# Mutating a minibinder against a Leyella stercorea leucine-rich repeat protein

The target, a leucine-rich repeat domain-containing protein from Leyella stercorea, or possibly one domain of it: MFNKDKTTLIAYISKEKNYIIPNSVTNIGDGAFWDCESLTSINIPDGVTNIGNGAFLGCKLLTNINIPDGVTNIGNAAFCGCESLTSINIPNSVTAIGNWAFEECKNLPSKTKSDIINRFGKEAFDS

The starting minibinder, 63 residues long: DEEFEEEEEEEEYEEKMEILLPLIDELLEIVEIMMESGHSSEERRILKRRMRELDERKRELLQ

The two are predicted to dock like this:
Amino acid sequence: MFNKDKTTLIAYISKEKNYIIPNSVTNIGDGAFWDCESLTSINIPDGVTNIGNGAFLGCKLLTNINIPDGVTNIGNAAFCGCESLTSINIPNSVTAIGNWAFEECKNLPSKTKSDIINRFGKEAFDS
Amino acid sequence: DEEFEEEEEEEEYEEKMEILLPLIDELLEIVEIMMESGHSSEERRILKRRMRELDERKRELLQ
Repeated sequence: MFNKDKTTLIAYISKEKNYIIPNSVTNIGDGAFWDCESLTSINIPDGVTNIGNGAFLGCKLLTNINIPDGVTNIGNAAFCGCESLTSINIPNSVTAIGNWAFEECKNLPSKTKSDIINRFGKEAFDS
Repeated sequence: DEEFEEEEEEEEYEEKMEILLPLIDELLEIVEIMMESGHSSEERRILKRRMRELDERKRELLQ
């Protein structure tokens, strides 16, 4: 489900392991992929600048995600509960990461977690 | 005929949005509560149950 000009992805209910977001999208809305438990991979369009609060909350089978260089903000709890996430590269364009953004990302390597903490602080995980 | 179908689709979209947006607001409220310090394991479990119930309502609405 999108806003009227299809620049914001508002909500998606997944039965697919992979989803391709339309290139018109610049904003991944709050809770957009909330509890999409079948999703294993997703392609975020290069025009996206914002990943909303809880956008991928509870995507427990998501293994990797590429965050495009235009993203500046990753919201509170955006990847909370992405239990299968083993890698993520956070581009230098990201200046803000919300609290709990990676809480319960229990398969992230220690080096990845340390790099996130060094850039953004411990609040990206449970404070 | 095509215009009539478009009006029905627009009405259905607006009806779904009127229900969906409050569900998302409620999800985010629960998330904000969970991020506050001092919650017991039982309190967190109750909050996670509320989030699952919201997801069920979202899925019924959109499917």

The site is made of target loops, where nonpolar side chains such as Met1, Ile13, Trp34, Leu57 and Trp100 lie among asparagines and acidic residues. The binder meets it with two helices. All structures here are computed, and every statement about binding is a prediction from a modeled interface, not a measurement.

Each mutant is compared with the parent, the best design so far. Residues belong to the binder unless marked as the target's.

1. Tyr13Met/Gln63Met ranks worse than the starting design. On helix 1, Tyr13 lies against target Met1 and Lys4 and hydrogen-bonds to the target Phe2 backbone. Methionine cannot donate that bond and meets target Ile13 instead, while the binder shifts and Glu10 loses its salt bridge to target Lys4. Terminal residue 63 only grazes the target either way.

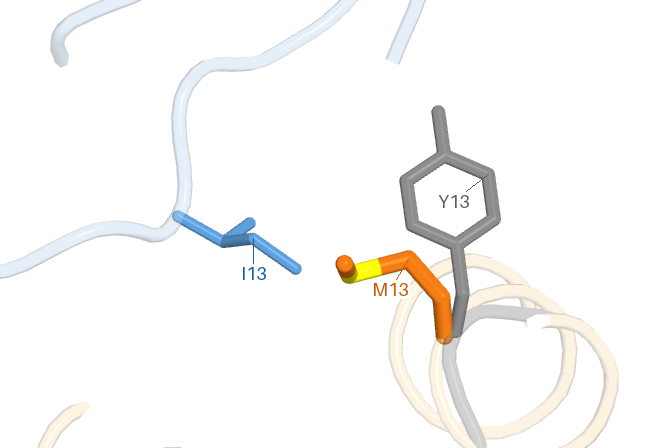
Tyr13Met near target Ile13, with the old binder laid onto the new pose, the old side chain gray, the new one orange and target residues blue. These views use one predicted model apiece and draw its polar contacts as dashes; the text counts only contacts that most of the models share.

2. Glu10Leu/Leu27Phe/Leu62Glu is expected to hurt. The model cannot place this mutant reliably, so only the parent offers clues. There, Glu10 pairs with target Lys4, Leu27 rests on target Trp34 and Leu57, and Leu62 covers target Ile13. A lost salt bridge, extra bulk or a charge against a nonpolar surface could each contribute.

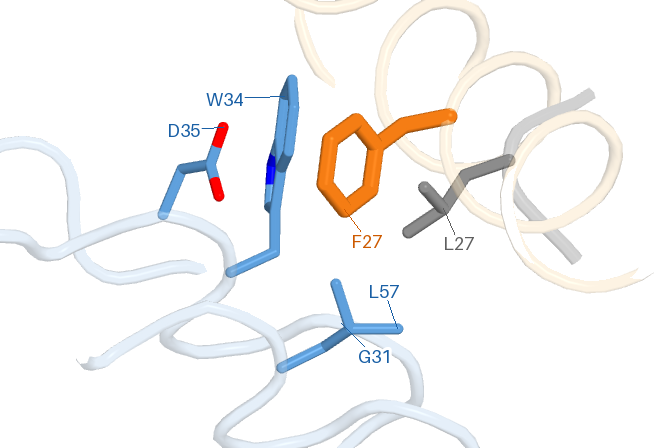
Leu27Phe with target Gly31, Trp34, Asp35 and Leu57.

3. Arg44Trp/Lys58Val, both on helix 2, is predicted to bind far more weakly, and no dependable pose emerges. In the parent, Arg44 only brushes target Trp100, whereas Lys58 contacts target Ile13 and Trp34 and hydrogen-bonds to the latter's backbone. Valine lacks both the reach and the amine, making it the likelier, though unproven, cause.

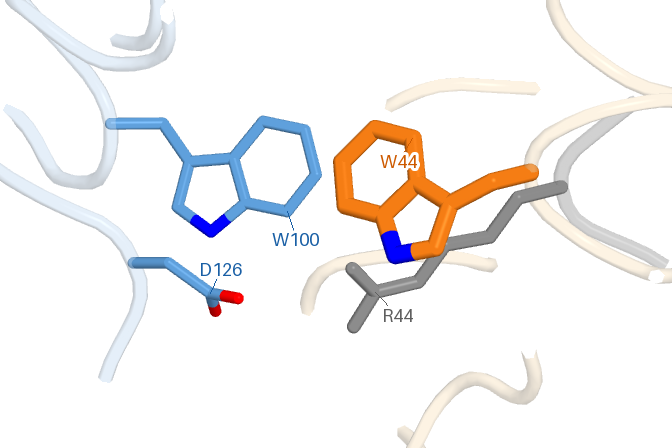
Arg44Trp, laid onto the parent's pose, with target Trp100 and Asp126.

4. Tyr13Leu/Arg44Asn is less likely to bind, by the model, and its placement is uncertain. Leucine lacks the ring and hydroxyl that Tyr13 presents to the target's first residues. Both replacements of this tyrosine have fared poorly, hinting that it matters, but neither comes alone.

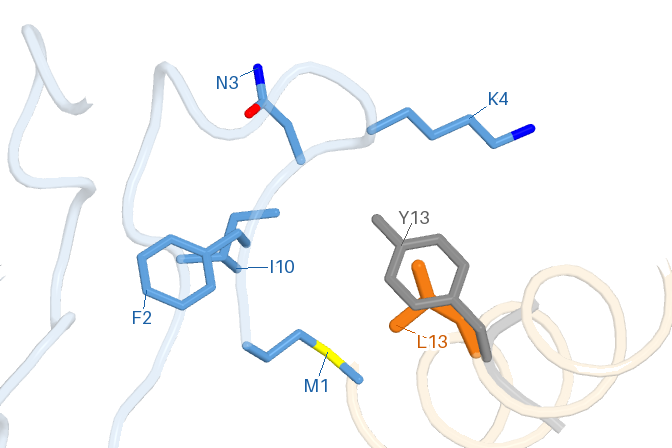
Tyr13Leu, laid onto the parent's pose, near target Met1, Phe2 and Lys4.

5. Ile24Lys/Met35Ser, both on helix 1, ranks better and becomes the parent. Where Ile24 simply touches target Asp30, lysine lies along target Gly31 and Trp34 and hydrogen-bonds to the backbones of target Ile10 and Asp30. Ser35 gives up methionine's contact with target Trp100 but stays on target Asn76, and its backbone bonds to target Asn99. The binder shifts, breaking Glu10's salt bridge and moving Tyr13's hydrogen bond to the target Met1 backbone. The new polar contacts may outweigh the losses.

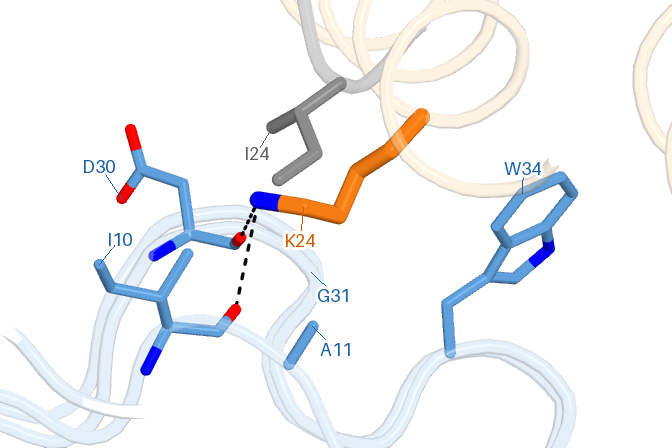
Ile24Lys with target Ile10, Asp30, Gly31 and Trp34.

6. Met51Lys/Asp55Asn/Lys58Tyr ranks far worse, and the model finds no convincing pose. In the parent's helix 2, Met51 covers target Leu57, Asp55 hydrogen-bonds to target Trp34, and Lys58 bonds to the backbones of target Trp34 and Asp35. A second large drop on replacing Lys58 points to its amine, although a charge beside target Leu57 could also be costly.

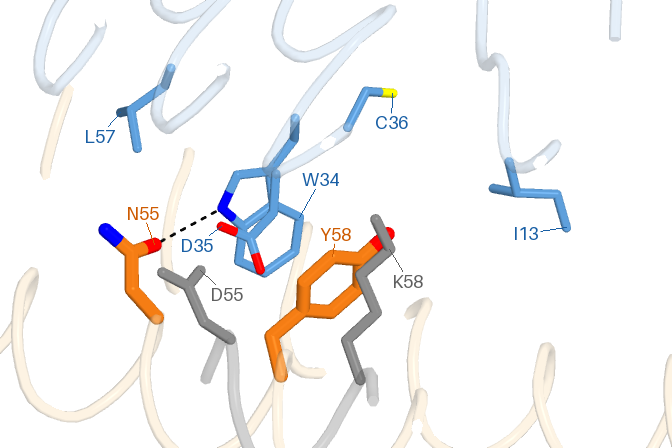
Lys58Tyr and Asp55Asn with target Ile13, Trp34 and Asp35.

7. Leu20Lys/Leu21Met is predicted to bind more weakly. Lys20 keeps leucine's contacts with target Ile13 and Trp34 and adds bonds to the backbones of target Tyr12 and Trp34, while residue 21 stays on target Met1. However, Tyr13 and Lys58 each lose a bond to the target backbone, although Lys58 gains a salt bridge. The two lysines may compete for target Trp34.

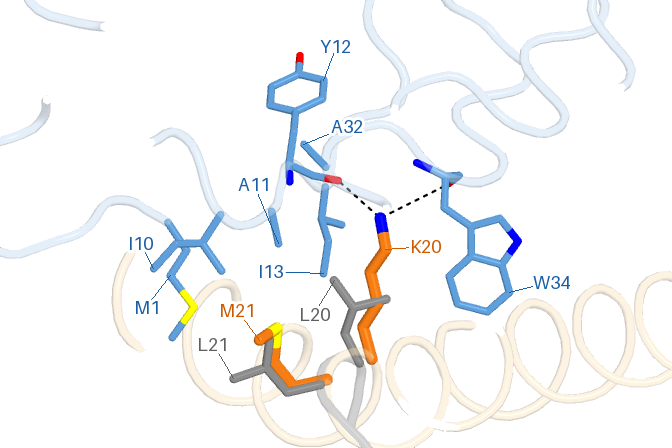
Leu20Lys and Leu21Met with target Met1, Tyr12, Ile13 and Trp34.

8. Met34Ile/Ser35Thr/Asp55His ranks about the same, so the parent stays. Residue 34 remains on target Trp100, which Thr35 also reaches. His55 removes a like-charge pairing with target Asp35 and hydrogen-bonds to target Asp35 and Glu37. Losses elsewhere, including Lys48's salt bridge to target Glu103, may cancel these gains.

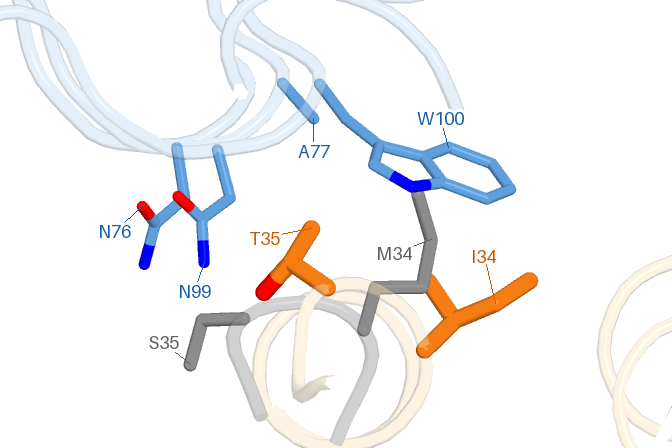
Ser35Thr and Met34Ile with target Asn76, Asn99 and Trp100.

9. Val31Gln/Gln63Asn is far less likely to bind, by the model, which cannot settle on a pose. In the parent, Val31 on helix 1 sits against target Asn76 and Ala77, while Gln63 hardly reaches target Lys15. A longer, polar side chain in valine's place is the more plausible problem.

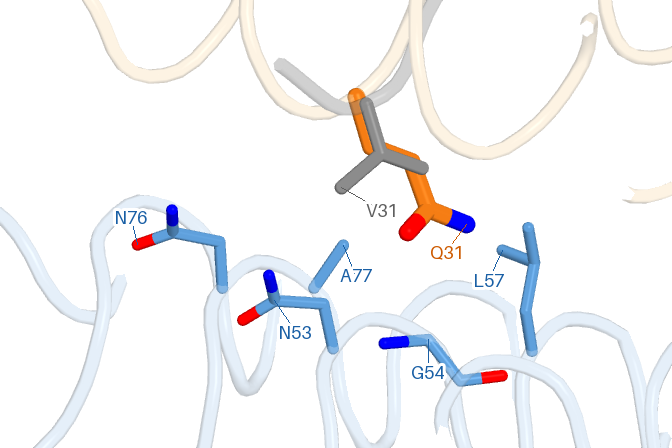
Val31Gln with target Asn53, Leu57, Asn76 and Ala77.

10. Glu6Ser is expected to help and is carried forward. Neither side chain at this loop position holds a steady contact with the target. Elsewhere, Glu2 gains a bond to the target Met1 backbone and Arg59 loses its salt bridge to target Asp35. These contacts do not clearly explain the gain.

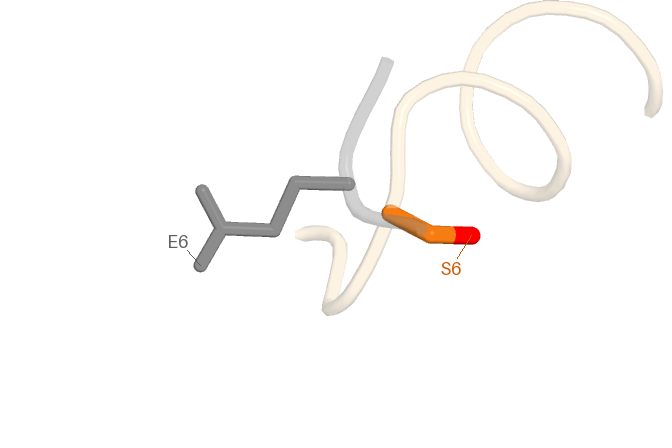
Glu6Ser, with no target residue close enough to draw.

11. Met34Lys leaves the ranking essentially unchanged and is not kept. Like methionine, lysine lays its carbon chain on target Trp100, and it adds a salt bridge to target Glu103. Arg59 regains its bridge too, but Arg44 loses one to target Asp126 and Leu27 leaves target Leu57, perhaps an even trade.

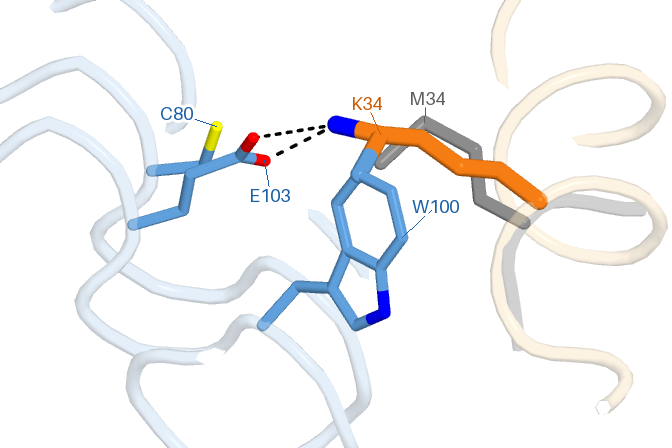
Met34Lys with target Cys80, Trp100 and Glu103.

12. Val31Ile/Met34Lys/Asp55Ala is predicted to bind more tightly and becomes the parent. Larger but still nonpolar, Ile31 keeps target Ala77 and exchanges target Asn76 for target Asn53, Leu57 and Trp100. Lys34 again pairs with target Glu103. Ala55 sacrifices a hydrogen bond but removes an acid beside target Asp35, which now pairs with Arg59. Since Met34Lys alone is neutral, the gain probably needs the fuller packing, the reduced repulsion or both.

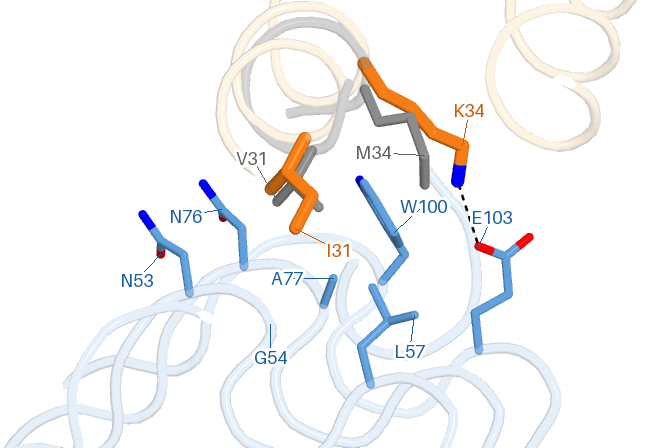
Val31Ile and Met34Lys with target Leu57, Ala77, Trp100 and Glu103.

13. Glu2Val/Lys34Met ranks worse. In the opening loop, valine loses Glu2's bond to the target Met1 backbone and its contact with target Phe2. Met34 stays on target Trp100 but cannot pair with target Glu103. Either loss could account for the decline.

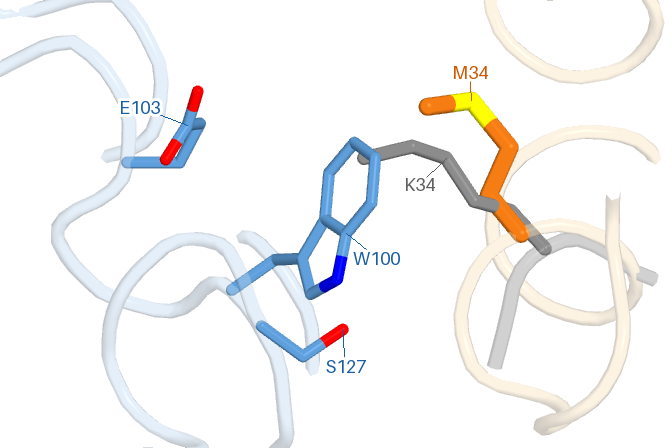
Lys34Met with target Trp100, Glu103 and Ser127.

14. With Glu15Arg/Leu20Phe, predicted binding is about the same, and the parent stays. Residue 15 has no lasting target contact with either charge. Phe20 retains leucine's contacts with target Ile13 and Trp34 and adds target Ala11, suggesting room for a ring here without much benefit.

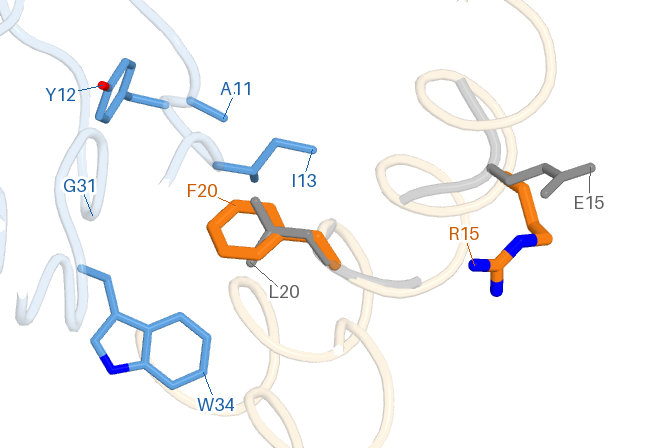
Leu20Phe and Glu15Arg with target Ala11, Ile13 and Trp34.

15. Leu54Ile/Arg59Ile, on helix 2, is expected to hurt. Residue 54 touches target Trp34 in both forms, but Ile59 loses arginine's salt bridges to target Asp35 and Glu37 and finds no steady replacement. This acidic patch appears to favor a long, positive side chain.

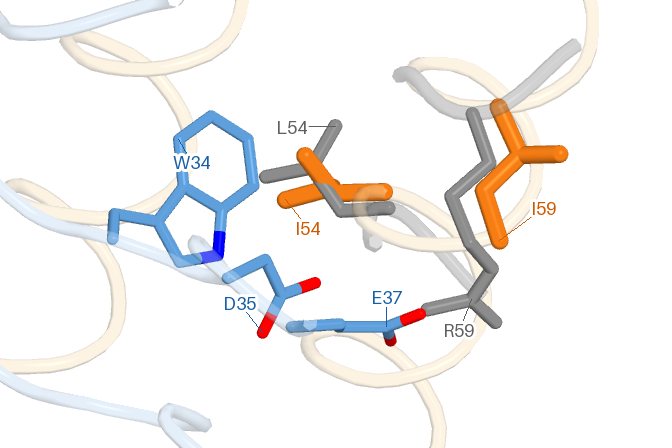
Arg59Ile and Leu54Ile with target Trp34, Asp35 and Glu37.

16. Asp1Asn/Leu27Ile is more likely to bind, by the model, and both mutations are kept. Residue 1 moves from target Phe2 to target Lys6. Ile27 spans target Trp34 and Leu57, where the parent's leucine reaches only the tryptophan, and Leu62 gains target Ile13. Lys24 loses its bond to target Ile10. Isoleucine's branching may fit better, but neither mutation is tested alone.

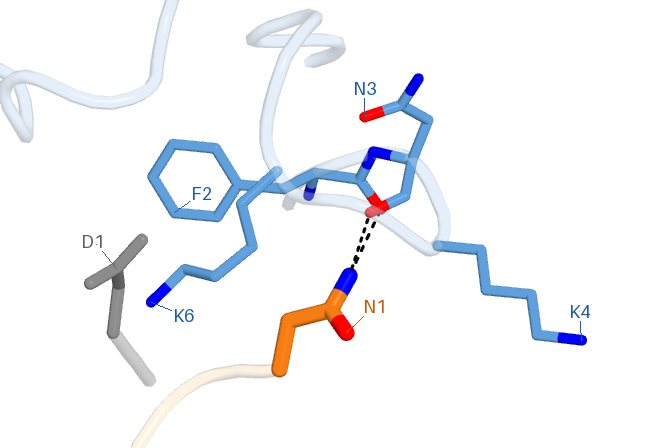
Asp1Asn near target Phe2 and Lys6, with the old binder laid onto the new pose.

17. Leu21Phe/Glu32Asp ranks level with the parent and is not adopted. Phe21 extends leucine's contact with target Met1 to target Ile10 and Ala11. Asp32 skims target Asn53, where glutamate has no steady partner. Again, a ring on helix 1 adds contacts without an evident advantage.

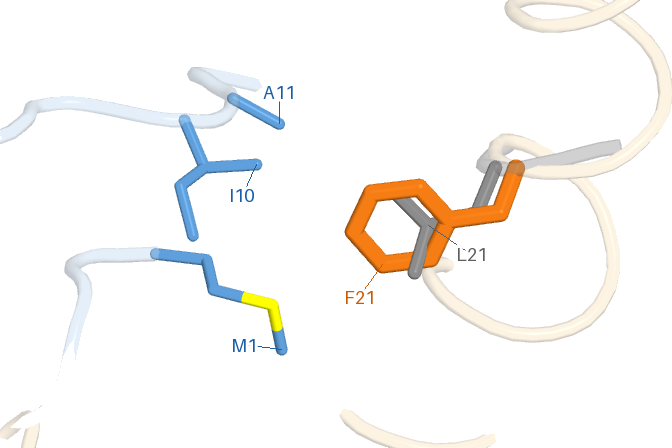
Leu21Phe with target Met1, Ile10 and Ala11.

18. Asn1Ser/Leu21Phe/Lys34Met is predicted to bind more weakly. Phe21 makes the same wider contacts, but Ser1 only grazes target Lys6 and Met34 forfeits the salt bridge to target Glu103. Nearby, Ile31 leaves target Trp100 and Ser35 loses a hydrogen bond to target Asn76. Both reversions to Met34 accompany a decline, suggesting that lysine matters in this setting, though neither isolates it.

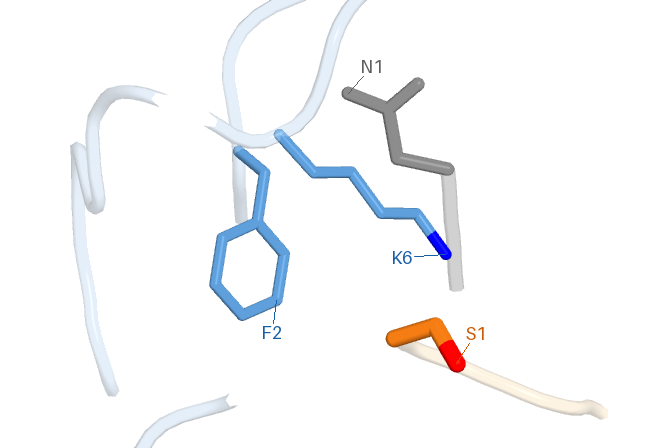
Asn1Ser near target Phe2 and Lys6, with the old binder laid onto the new pose.

The best design is mutant 16, which ranks far better than the start and has a confidently predicted interface. It carries Asp1Asn/Glu6Ser/Ile24Lys/Leu27Ile/Val31Ile/Met34Lys/Met35Ser/Asp55Ala.

Its sequence: NEEFESEEEEEEYEEKMEILLPLKDEILEIIEIKSESGHSSEERRILKRRMRELAERKRELLQ

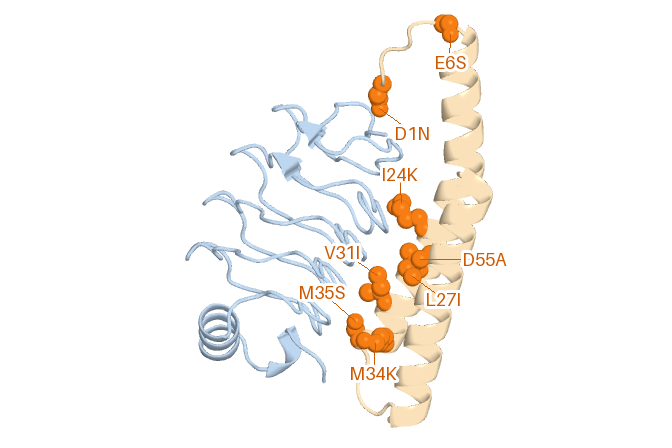
The final complex, with the target pale blue, the binder pale orange and side chains that differ from the start as orange spheres.

The predictions favor a nonpolar center. Leu20, Leu23, Ile27 and Leu54 gather around target Trp34, while Ile31 and Met51 cover target Leu57 and Trp100. Around this center they favor hydrogen-bonding side chains: Tyr13, Lys24 and Lys58 to the target backbone, and a small Ser35 to target Asn76. They also favor long, positive side chains facing the target's acids, with Lys34 and Lys48 at target Glu103 and Arg59 at target Asp35 and Glu37.

The predictions argue most strongly against replacing Lys58 or making position 31 polar. They also discourage losing Tyr13 or Arg59, putting lysine at position 20 and, more tentatively, keeping an acid at position 55. Phenylalanine at 20 or 21 shows no clear advantage. Because most mutations come in groups, these preferences for single positions remain inferences.